Biochemist: The target is a pyridoxamine 5'-phosphate oxidase family protein from Ruminococcus sp. YH-rum2234, with this sequence: MKEVYEFLKNCGTFYLATEENGQPHVRPFGAVCEFEGKLYIVTNNQKKVYRQMLKNGKVEICGMNNGKWIRVEGTVKEDLRREARVAMMENNTAALSSMYSVDDNLMTVLYFEGGTATIYSFTEEPKVIKM

The starting nanobody, numbered sequentially along its chain, is: DVQLVESGGGLVQPGGSLRLSCAASESIIEDYTMAWYRQGPGEQRELVAVINLVDRTAYADSVKGRFTISRDNAKNMVYLLMSNLRPEDTAVYYCNRNPKSPWGQGTQVTVSS

Structural biologist: All structures and binding effects here are computed estimates, untested by experiment.

Biochemist: In the binder's CDR1, Thr33 hydrogen-bonds to the target's Tyr50. Could T33S give a tighter hold?

Structural biologist: No, the predicted hold stays similar. Serine keeps the hydroxyl and the bond, while the binder's Arg97 and Pro99 pick up contacts with the target's Asn105 and Asp104. The starting design remains the incumbent.

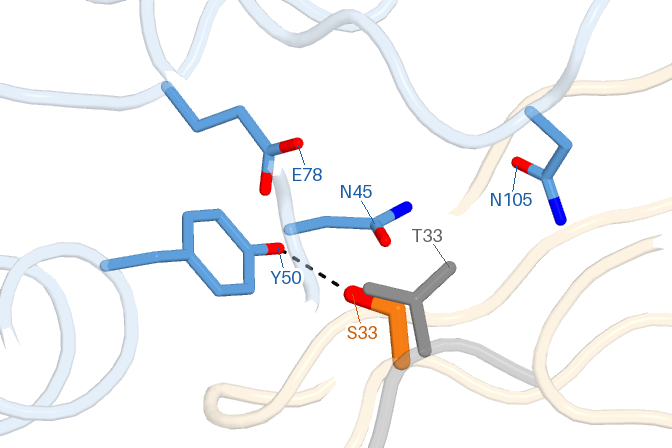
T33S near the target's Tyr50 and Asn105, with the old side chain gray, the new one orange and target residues blue. Dashes in these pictures mark polar contacts in a single prediction; the text counts only contacts that most of the models share.

Biochemist: Asn52, in CDR2, hydrogen-bonds to the target's Glu78. If N52F were built, would it beat the incumbent?

Structural biologist: Probably not; it would fall far short, and the model finds no reliable placement for it. Phenylalanine cannot donate that hydrogen bond and may be too bulky.

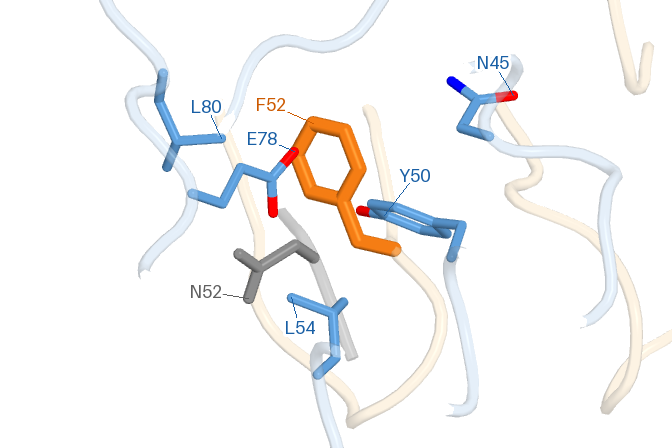
N52F with the target's Tyr50, Glu78 and Leu80.

Biochemist: The binder's Leu53 rests against Tyr50, Arg51 and Leu54 on a target helix. Quick check on L53Y: gain, loss or wash?

Structural biologist: A predicted loss, with the binding geometry left uncertain. An aromatic ring may fit this patch poorly.

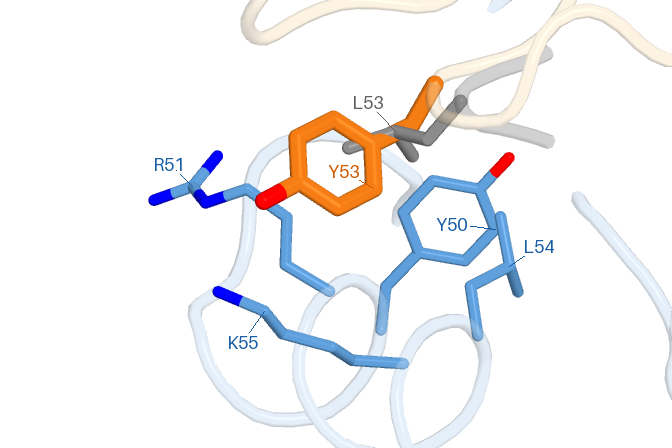
L53Y beside the target's Tyr50, Arg51 and Leu54.

Biochemist: Back to Asn52, the partner of the target's Glu78, along with CDR3's Pro99, which touches the target's Leu106. Is N52R with P99F expected to increase affinity?

Structural biologist: No, a large decrease is expected, again without a trustworthy pose. Arginine could in principle pair with glutamate, but both substitutions add bulk, and either could be responsible.

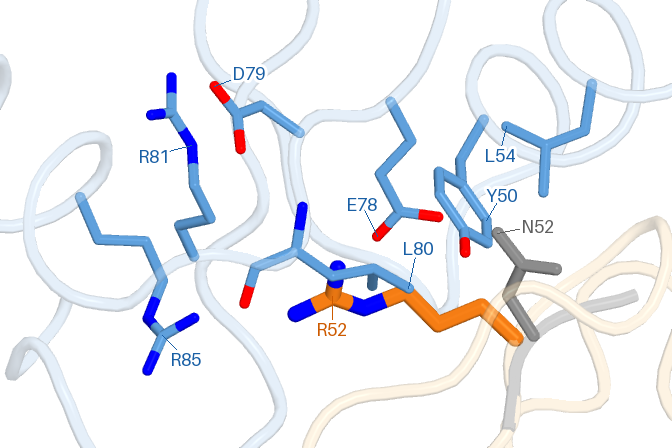
N52R laid onto the earlier design's pose, near the target's Glu78, Asp79 and Leu80.

Biochemist: Take Leu53 again, against the target's Tyr50, Arg51 and Leu54. Should L53I be considered a gain-of-binding variant?

Structural biologist: Yes, a large predicted gain, and it becomes the incumbent. Ile53 lies against Arg51 and Leu54. Elsewhere, the binder's Thr33 backbone and Ala35 engage the target's Asn105, and framework Tyr37 bonds to the backbone of the target's Asp103. Branching nearer the main chain may seat the nanobody so that it reaches this loop better.

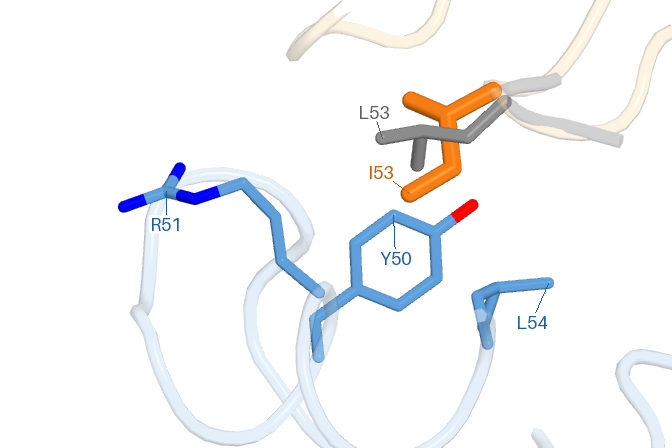
L53I against the target's Tyr50, Arg51 and Leu54.

Biochemist: In CDR1, Asp31 now touches the target's Arg51, and Tyr32 its Gln46. Could D31T with Y32N tighten the hold?

Structural biologist: No, the modelled hold is much looser. Both new residues only graze those partners, and the binder's Tyr37, Leu47 and Arg97 lose contacts too. Removing a negative charge beside arginine could hurt, as could removing a broad ring; this variant cannot separate them.

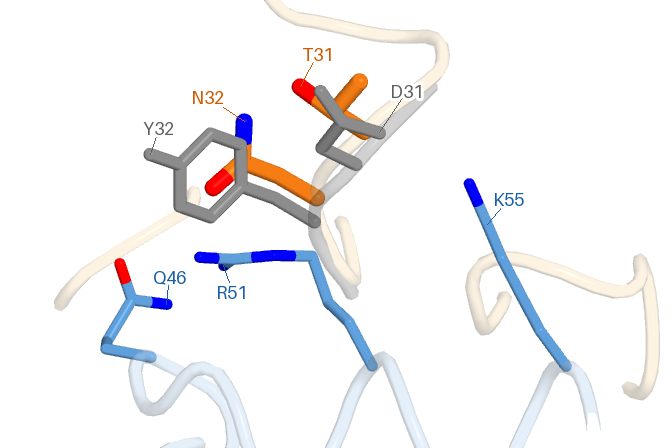
D31T and Y32N with the target's Gln46, Arg51 and Lys55.

Biochemist: Thr33 now bonds to the target's Tyr50 and, through its backbone, to Asn105. Would T33S on this background beat the incumbent?

Structural biologist: Probably not; it would fall well short. Serine keeps the Tyr50 bond but loses the other. The binder's Ala35 and Tyr37 also lose contacts with the Asn105 loop, despite a new bond there from Arg97. Threonine's methyl may help maintain that arrangement in this background.

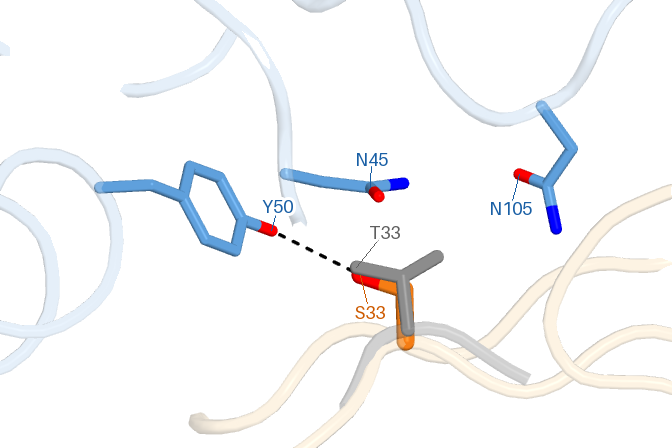
T33S with the target's Asn45, Tyr50 and Asn105.

Biochemist: The binder's Ala58 sits against the target's Leu80. A58S: gain, loss or wash?

Structural biologist: A large computed loss, even though serine keeps the contact and adds a hydrogen bond to Leu80's backbone. The contacts don't explain it, though taking a hydroxyl out of water to sit beside leucine may be costly.

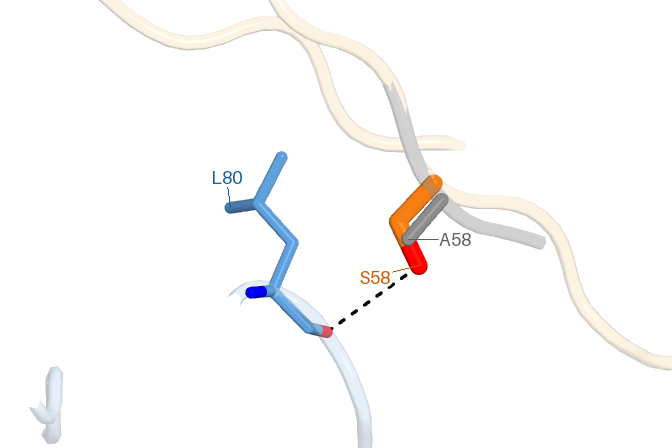
A58S next to the target's Leu80.

Biochemist: The binder's Ala35 touches the target's Asn105, and Pro99 now spans Asp104, Asn105 and Leu106. Is A35L with P99T expected to raise affinity?

Structural biologist: No, a large drop is expected. Leu35 still meets Asn105, but Thr99 engages only Asp104, adding a bond to its backbone. The binder's Thr33 and Tyr37 lose their bonds to that loop. Leucine may crowd it, or CDR3 may miss proline's rigidity.

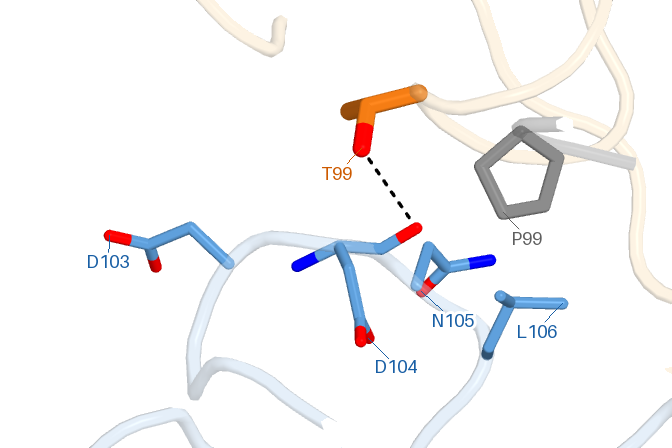
P99T beside the target's Asp104, Asn105 and Leu106.

Biochemist: The binder's Ile53 contacts the target's Arg51 and Leu54, and Asn98 contacts its Gln46. Does I53L with N98S count as a gain-of-binding variant?

Structural biologist: No, it is predicted to lose binding. Leu53 adds Tyr50 to those partners, and Ser98 only brushes Gln46 and Leu106. The loop contacts that arrived with isoleucine disappear, which points toward the reversion, although Ser98 may contribute.

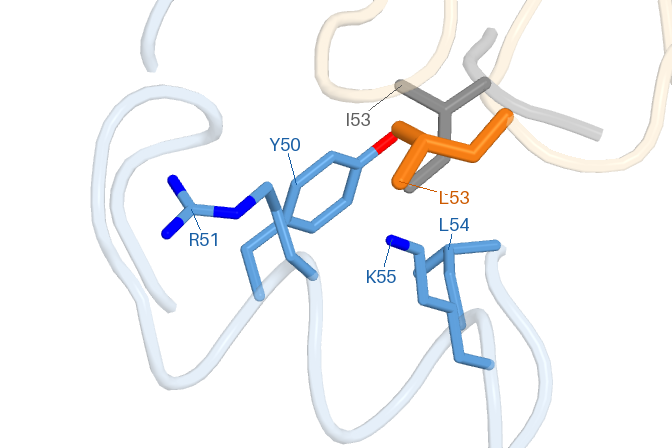
I53L with the target's Tyr50, Arg51 and Leu54.

Biochemist: The binder's Asp31 leans on the target's Arg51. Could D31E alone give a tighter hold?

Structural biologist: No, a looser one is predicted. Glutamate keeps the charge yet scarcely reaches Arg51, suggesting that side-chain length matters here too.

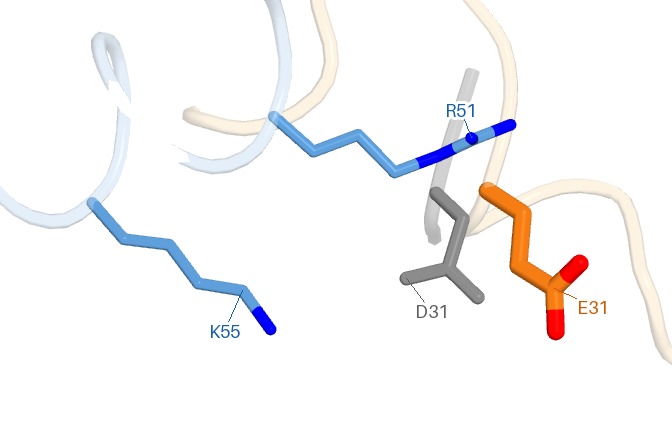
D31E near the target's Arg51 and Lys55.

Biochemist: Asn98, in CDR3, lies against the target's Gln46. If N98Q were built, would it outdo the incumbent?

Structural biologist: Probably not; it would trail badly. Gln98 meets the target's Leu106 instead, and the nanobody shifts. Its Thr33 trades bonds with Tyr50 and Asn105 for bonds with Asn45 and Gln46. The longer side chain may not fit the earlier pose.

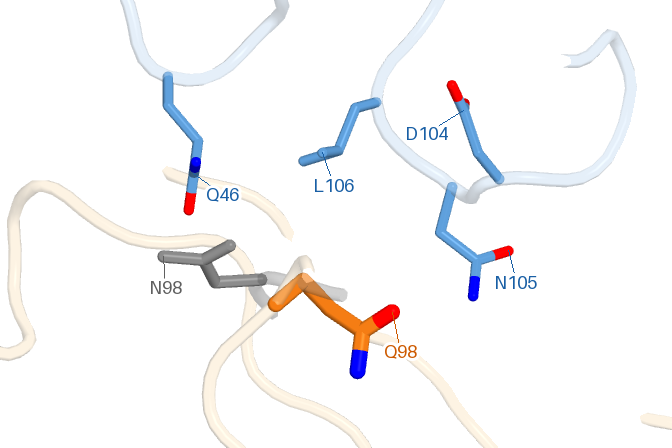
N98Q among the target's Gln46, Asn105 and Leu106.

Biochemist: The binder's Arg97 bonds through its backbone to the target's Gln46. R97E: gain, loss or wash?

Structural biologist: A predicted gain, making this the incumbent. The backbone bond survives, and the binder's Asn96 gains a backbone bond to the target's Asn105, while Pro99 leaves Asp104. Glu97 forms no salt bridge, so the contacts don't directly explain why reversing the charge helps.

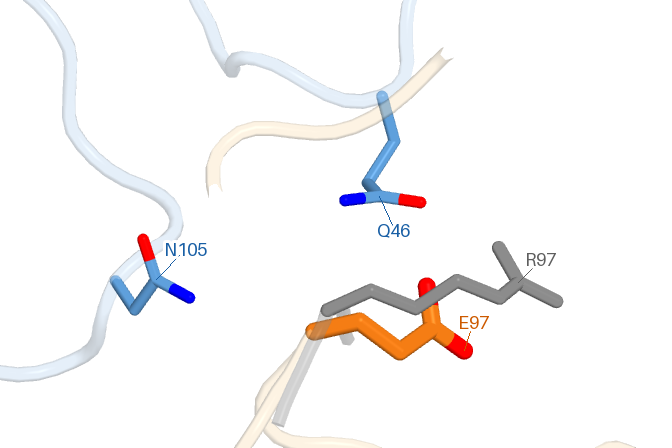
R97E with the target's Gln46 and Asn105.

Biochemist: The binder's Ala58 touches the target's Leu80, while Ser101 has no lasting partner. Is A58S with S101R expected to increase affinity?

Structural biologist: No, a decrease is expected. Ser58 stays against Leu80, and Arg101 finds no stable partner either. The binder's Asp31 gains a salt bridge to the target's Lys55, but several contacts with the Asn105 loop go. Ser58 is suspect, given its earlier result, though it isn't isolated here.

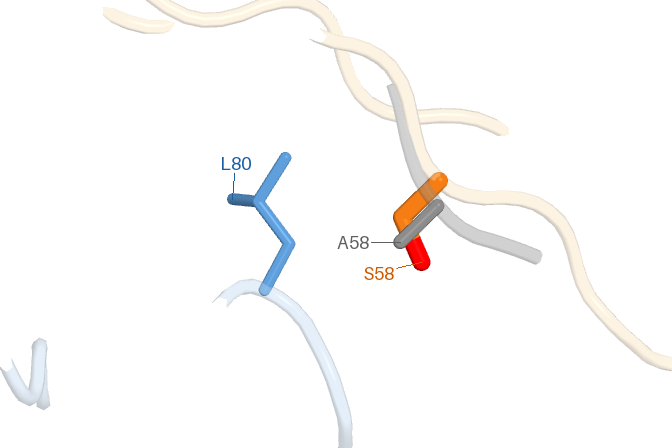
A58S beside the target's Leu80.

Biochemist: The binder's Met34 skims the target's Asn105, and Ile53 currently covers Tyr50, Arg51 and Leu54. Should M34T with I53W be considered a gain-of-binding variant?

Structural biologist: No, the model has it losing heavily. Thr34 still only skims Asn105, while Trp53 extends the contact to the target's Lys55. An ill-fitting ring would echo the tyrosine result, but position 34 usually faces a nanobody's core, so threonine could also unsettle CDR1.

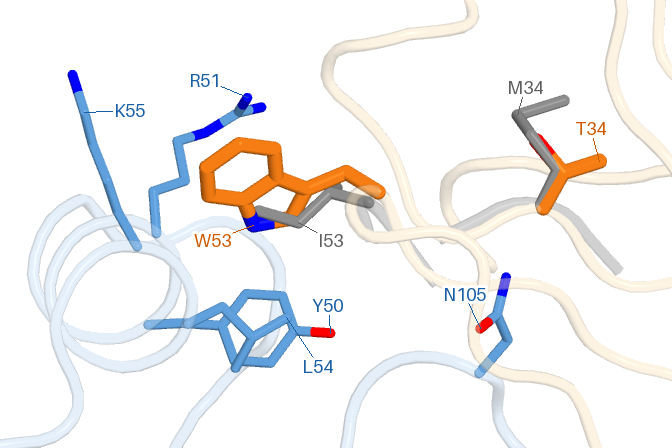
I53W and M34T with the target's Tyr50, Arg51, Leu54, Lys55 and Asn105.

Biochemist: Thr33 still bonds to the target's Tyr50 and Asn105. With Glu97 in place, could T33S tighten the hold?

Structural biologist: No, the predicted hold is far looser. Ser33 keeps the backbone bond to Asn105, but its hydroxyl now also bonds there, abandoning Tyr50. The binder's Asn96 loses its backbone bond to Asn105. Serine's greater freedom may disturb this network.

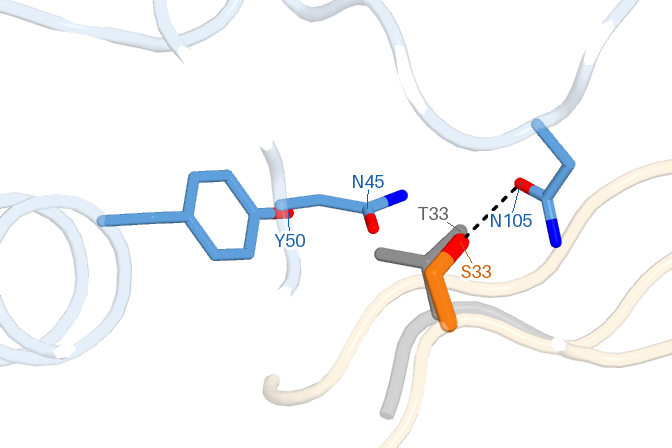
T33S near the target's Asn45, Tyr50 and Asn105.

Biochemist: Now pair that substitution at Thr33, the partner of the target's Tyr50 and Asn105, with one at Asn98, which touches its Gln46. Would T33S with N98G beat the incumbent?

Structural biologist: Most likely, yes, and it takes over. Ser33 keeps only the backbone bond to Asn105, and Gly98 lightly touches the target's Gln46, Asp104 and Asn105. Since T33S alone fares badly on this background, glycine appears to make the difference, perhaps by giving CDR3 room or flexibility. Without N98G alone, we can't tell whether serine helps at all.

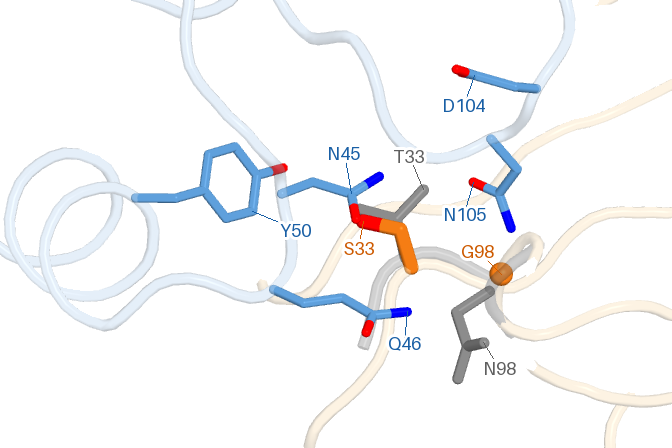
T33S and N98G with the target's Gln46, Tyr50, Asp104 and Asn105.

Biochemist: Which design comes out best overall?

Structural biologist: That one, carrying T33S, L53I, R97E and N98G. It is predicted to bind far better than the start, with a confidently modelled interface. Its sequence is: DVQLVESGGGLVQPGGSLRLSCAASESIIEDYSMAWYRQGPGEQRELVAVINIVDRTAYADSVKGRFTISRDNAKNMVYLLMSNLRPEDTAVYYCNEGPKSPWGQGTQVTVSS

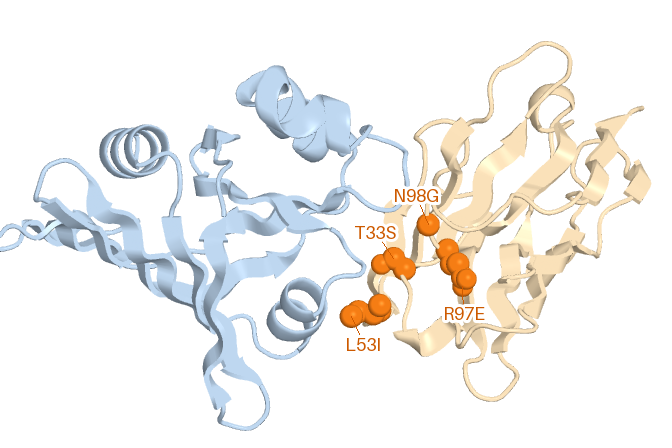
The final complex, with the target pale blue, the binder pale orange and side chains that differ from the start as orange spheres.

Biochemist: So what does this target want from a binder?

Structural biologist: The predictions favor a compact, branched hydrophobe, isoleucine, at binder position 53, against the target's Tyr50, Arg51 and Leu54. Nearby, they favor the small polar Asn52 for the target's Glu78, and the small nonpolar Ala58 for its Leu80.

They also favor close engagement of the target loop from Asp103 to Leu106, using the binder's backbone at 33, small Ala35, hydrogen-bonding Tyr37 and Asn96, and nonpolar Leu47 and Pro99. The binder's Asp31 meets the target's Arg51, while Tyr32's ring and the backbone at 97 meet Gln46. Glutamate is preferred to arginine at 97, and serine at 33 comes out ahead only alongside glycine at 98.

The models argue against bulk at binder position 52, aromatic rings at 53, serine at 58 and longer side chains at 31 or 98. Above all, they suggest caution with a new local contact that comes at the expense of the target's Asn105 loop.